User: What surface does this nanobody cover on its target, a 9-O-acetylesterase from Bacteroidales?

Target: MIARAKTYGEKLPYSGPIYRSHQIVGNKIILSFDHTDGGLKSSDGKELKGFAIAGRNHEFHWAKAEIDGDKIIVSAPEAVPYPVAVRYAWANNPVCNLYNGAGLPASPFRTDDWRGITQKD

Starting nanobody: QVQLVESGGGLVQAGDSLRLSCAASGRTTKIYAMGWFRQAPGKERERVASIMVSGGGKDYADSVKGRFTISRDNAKRTLYLQMNTLKPEDTAVYYCAAMDAFADLYWGQGTQVTVSS

Model: It covers a patch made mostly of loops, centred on target E59, F60, H61 and W62 and flanked by E78, A79 and I117. Numbering is sequential along each chain, not an antibody scheme. All structures and binding changes here are computed predictions, not measurements.

User: What do K to N at position 58 and D to N at position 59 do?

Model: Computed binding goes down. In CDR2, binder K58 grazes target E78 and A79, while binder D59 sits near the like-charged E78. Removing that repulsion sounds helpful, but the variant has no reliable pose to explain the loss.

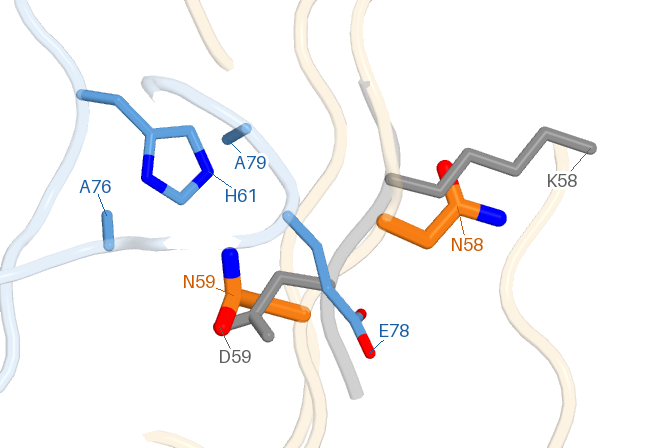
Mutations to N at 58 and 59 (old side chains gray, new orange) beside target H61, A76, E78 and A79 (blue). The close-ups each come from a single predicted structure, whose polar contacts are dashed; the description keeps to bonds found in a majority of the models.

User: And G to Y at position 57 with A to N at position 98?

Model: Computed binding falls sharply, and placement is uncertain. Binder G57 skims target E78 and A79, and binder A98 skims target W62, so larger residues may crowd either site.

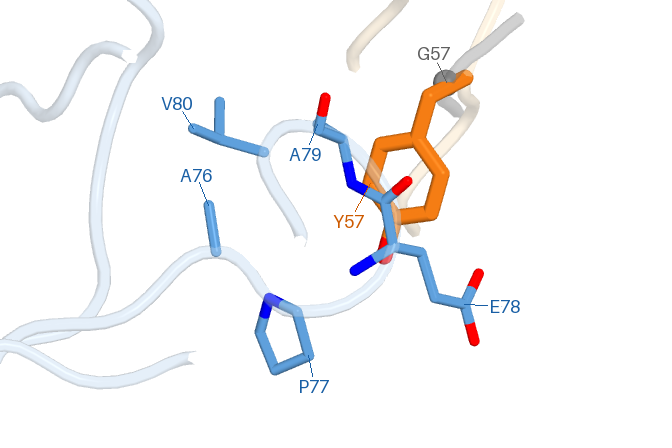
G to Y at 57, overlaid on the baseline pose, near target A76 through V80.

User: What about S to D at position 54 with G to Y at position 57?

Model: Computed binding goes down, with no dependable pose. Binder S54 hydrogen-bonds to target E59, which might repel an aspartate.

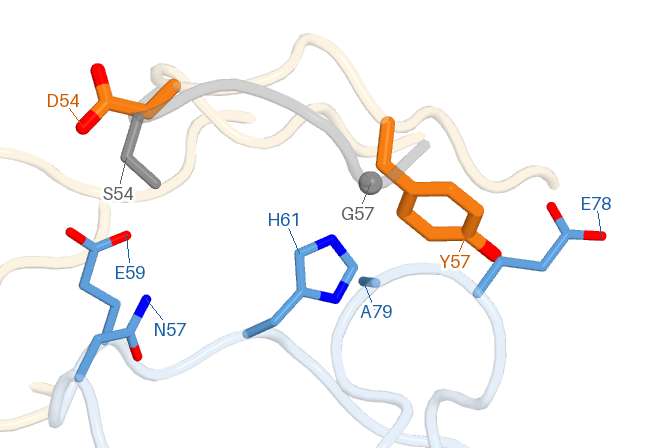
Mutations to D54 and Y57 near target E59, H61, E78 and A79.

User: And G to Y at position 57 alone?

Model: It lowers computed binding. The pose is unresolved, but the spot beside target E78 and A79 may need glycine's small size or flexibility.

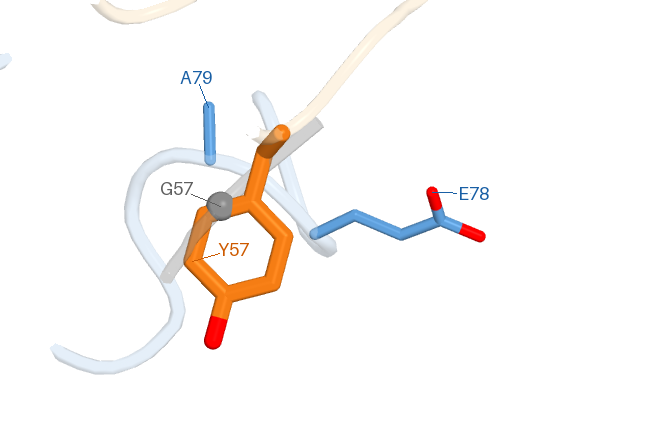
G to Y at 57 beside target E78 and A79.

User: How about F to N at position 102 with A to V at position 103?

Model: Computed binding goes up greatly, and this becomes the baseline. In CDR3, position 102 trades packing against target G116 and I117 for a hydrogen bond to the I117 backbone. Binder A103 only brushes target R87, W90 and A91, whereas valine rests against target F60. Either the polar bond or the hydrophobic contact could account for the gain.

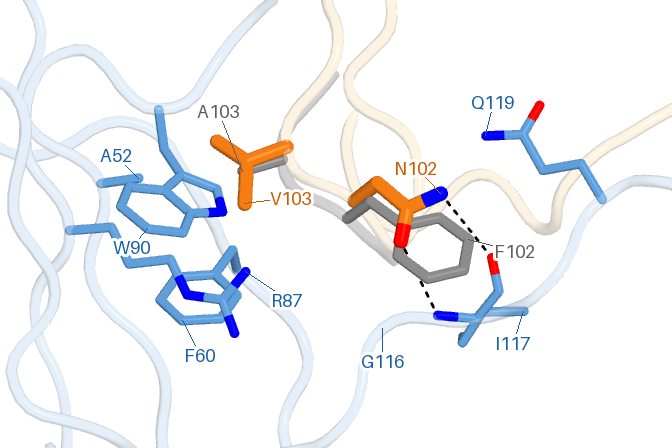
Mutations to N102 and V103 near target F60, R87, W90, G116 and I117.

User: What does A to L at position 33 do?

Model: Computed binding drops steeply, leaving no clear pose. Binder A33, in CDR1, lies against target H61 and W62, where there is probably little room beyond a methyl group.

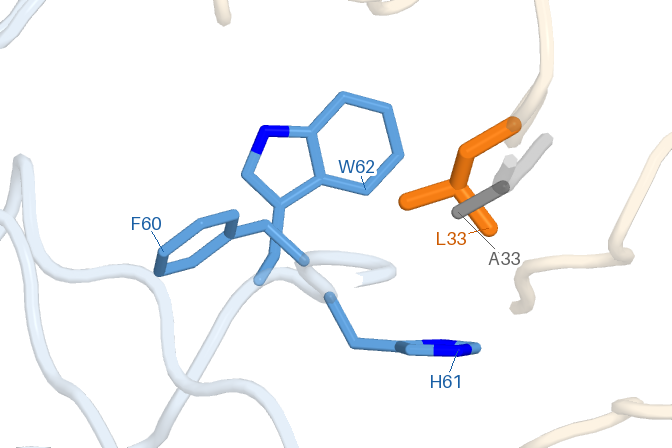
A to L at 33 beside target F60, H61 and W62.

User: And A to L at position 98, M to F at position 99 and D to E at position 104?

Model: Computed binding goes far down. Binder A98 borders target W62, binder M99 nestles among target A52, F60, H61 and W62, and binder D104 hydrogen-bonds to the target's N92 backbone. Added bulk could disturb any of these, though the new geometry is uncertain.

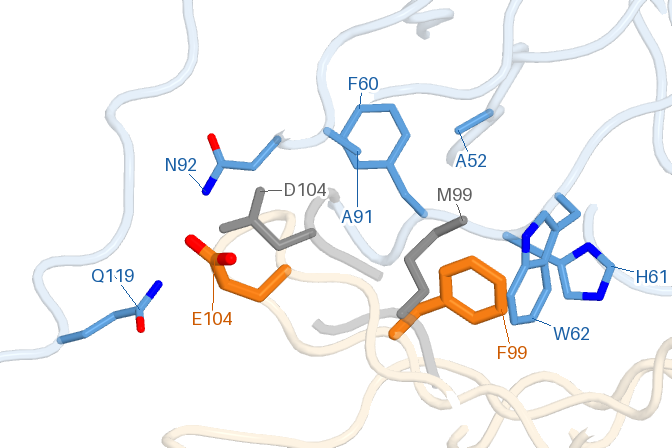
Mutations to F99 and E104, overlaid on the baseline pose, near target F60, W62 and N92.

User: What about G to D at position 35 with V to N at position 103?

Model: There is a large fall in computed binding, without a trustworthy pose. Aspartate may bury a charge beside target W62, which the glycine hardly reaches, and asparagine may spoil valine's nonpolar contact with target F60.

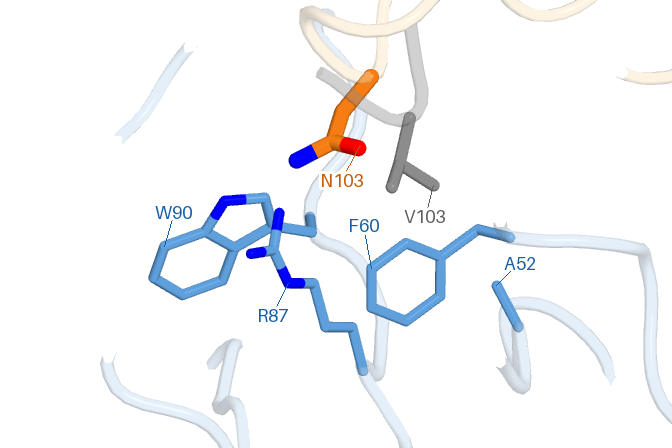
V to N at 103, overlaid on the baseline pose, near target A52, F60, R87 and W90.

User: And M to N at position 34 with M to Y at position 99?

Model: Computed binding goes down heavily, and the pose is unclear. Tyrosine may fit poorly where flexible methionine meets target F60 through W62. Binder M34 scarcely touches W62, so its mutation might instead affect the nanobody's fold.

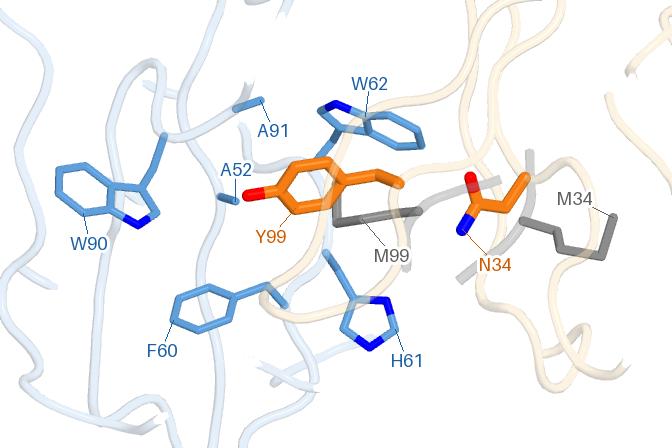
Mutations to N34 and Y99 near target A52, F60, H61 and W62.

User: How do S to T at position 54 and N to V at position 102 fare?

Model: They cut computed binding sharply. Binder T54 touches target E59 without serine's hydrogen bond. Binder V102 loses the bond to target I117 and only grazes target R87, W90 and A91. The missing bonds are a likely cause.

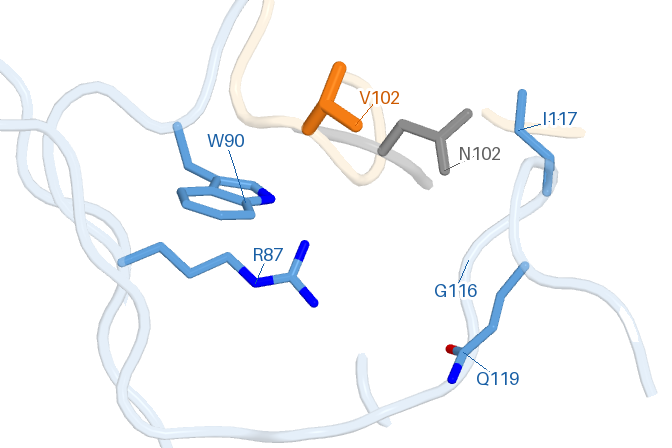
N to V at 102 near target R87, W90 and I117.

User: What about D to E at position 59?

Model: Computed binding stays about level, so the baseline keeps aspartate. Binder D59 now just brushes target H61. The longer glutamate lies against target H61, A76, E78 and A79 and hydrogen-bonds to the backbone of the last two, yet these contacts bring no clear gain.

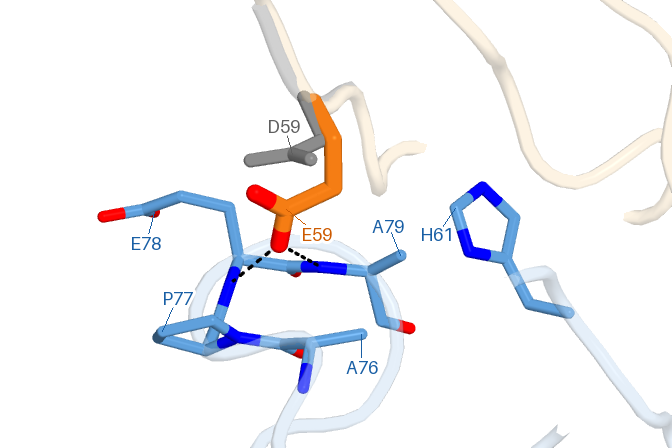
D to E at 59 beside target H61 and A76 through A79.

User: And Y to R at position 32, G to Y at position 57 and D to E at position 104?

Model: Computed binding goes down a long way. Binder R32 adds a salt bridge to target E59, and binder Y57 meets target E78 and A79. However, binder E104 loses the bond to target N92, binder S54 its bond to target E59, and binder A33 its contact with target H61. These losses seem to outweigh the additions.

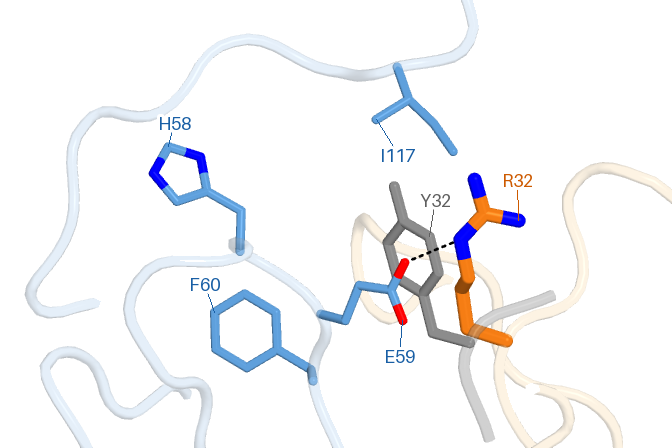
Y to R at 32 near target H58, E59, F60 and I117.

User: What about I to V at position 51, M to V at position 99 and L to A at position 105?

Model: Computed binding plunges, with no reliable placement. Binder I51 is marginal to the interface, but M99 and L105 both press on target W62, so shortening them may leave gaps.

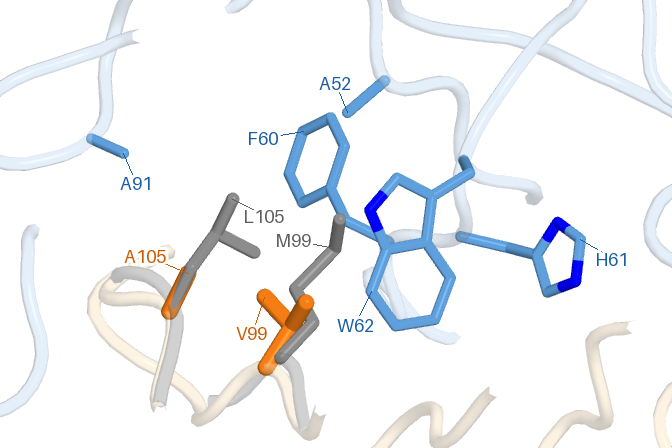
Mutations to V99 and A105, overlaid on the baseline pose, near target A52 and F60 through W62.

User: And S to D at position 54 alone?

Model: Computed binding goes down. A hydrogen bond to target E59 gives way to neighbouring negative charges, which probably repel.

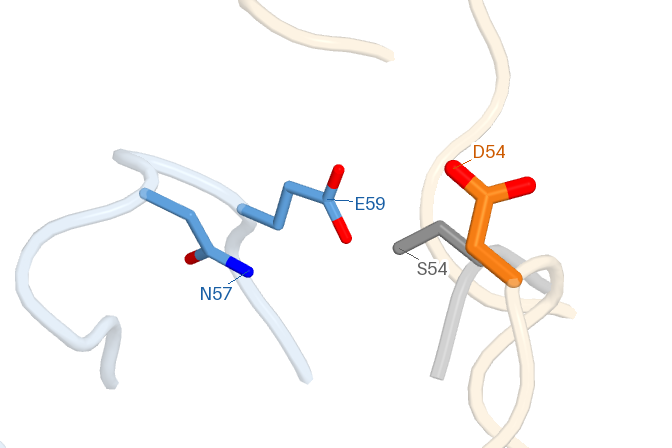
S to D at 54 beside target N57 and E59.

User: How about S to R at position 50, K to R at position 58 and L to D at position 105?

Model: This trial sends computed binding far down and leaves the pose in doubt. Binder S50 hydrogen-bonds to target H61, where arginine may not fit, and aspartate replaces a hydrophobic partner of target W62. Binder K58 has little contact to lose.

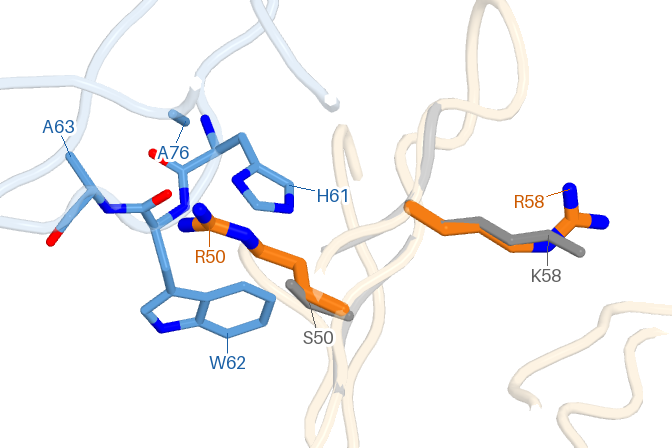
Mutations to R50 and R58, overlaid on the baseline pose, near target H61, W62, A63 and A76.

User: And I to R at position 51, D to E at position 59 and L to M at position 105?

Model: Computed binding goes up, and all three join the baseline. Binder E59 again bonds to the backbone of target E78 and A79. Position 51 still skims target H61, and 105 still rests on target W62, while binder S50 loses its packing against H61. Since glutamate alone is neutral, the contacts don't identify the cause.

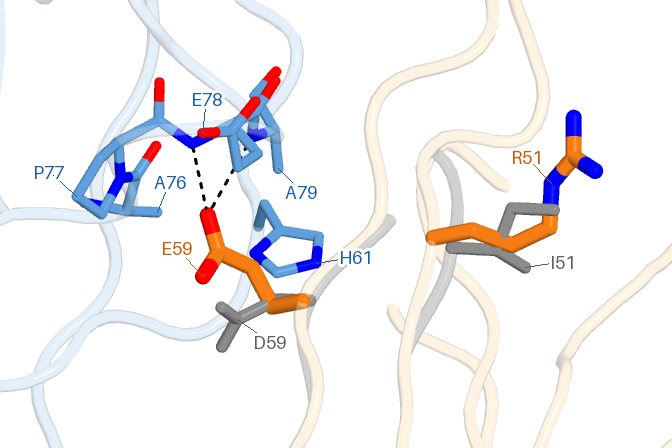
Mutations to R51 and E59 near target H61 and A76 through A79.

User: What does M to W at position 99 do?

Model: Computed binding falls steeply, and the nanobody sits differently. Tryptophan leaves methionine's site around target F60 through W62, instead bonding to the target's Y14 backbone and touching its L104 and P105. The ring is presumably too large for the original site.

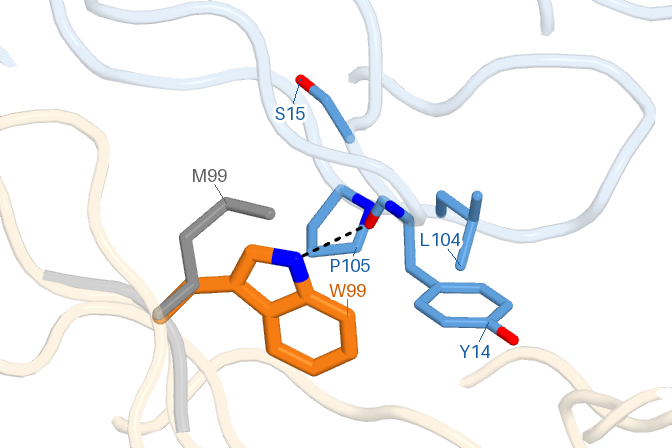
M to W at 99, with the old binder overlaid on the new pose, near target Y14, S15, L104 and P105.

User: And Y to T at position 32?

Model: Computed binding rises, making this the baseline. Threonine keeps tyrosine's contact with target E59 and adds a hydrogen bond to the target's F60 backbone. Binder S50 regains packing against target H61, and binder V103 reaches target A52, suggesting a closer fit.

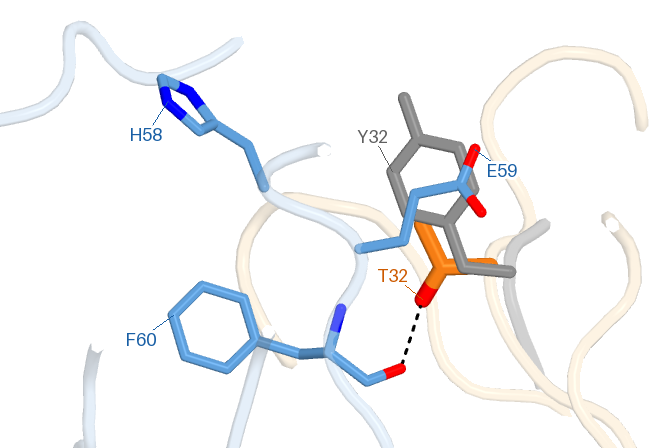
Y to T at 32 beside target H58, E59 and F60.

User: Which design is best overall?

Model: This last baseline, whose computed binding is far above the start's. It carries T32, R51, E59, N102, V103 and M105, and its interface is confidently predicted.

Final nanobody: QVQLVESGGGLVQAGDSLRLSCAASGRTTKITAMGWFRQAPGKERERVASRMVSGGGKEYADSVKGRFTISRDNAKRTLYLQMNTLKPEDTAVYYCAAMDANVDMYWGQGTQVTVSS

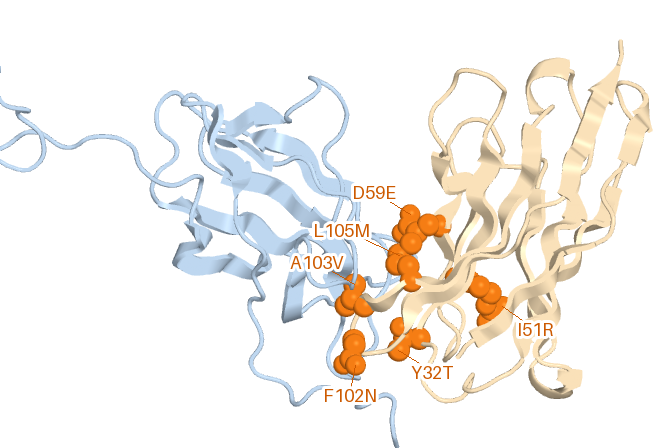
The final complex, with the target pale blue, the binder pale orange and mutated side chains as orange spheres.

User: So what does this target want from a binder?

Model: The predictions favor a snug, largely nonpolar fit around target F60, H61 and W62. The binder supplies small residues at 33, 50 and 97, flexible methionine at 99, and hydrophobic side chains at 37, 103 and 105. Around that core, they favor short polar side chains: binder S54 bonds to target E59, while binder T32, N102 and D104 bond to the target backbone at F60, I117 and N92. Several of these preferences rest only on contacts or combined mutations.

Single mutations argue against leucine at 33, aspartate at 54, tyrosine at 57 and tryptophan at 99. Every tested variant that replaces binder M99 has much lower predicted binding, so that methionine is worth keeping.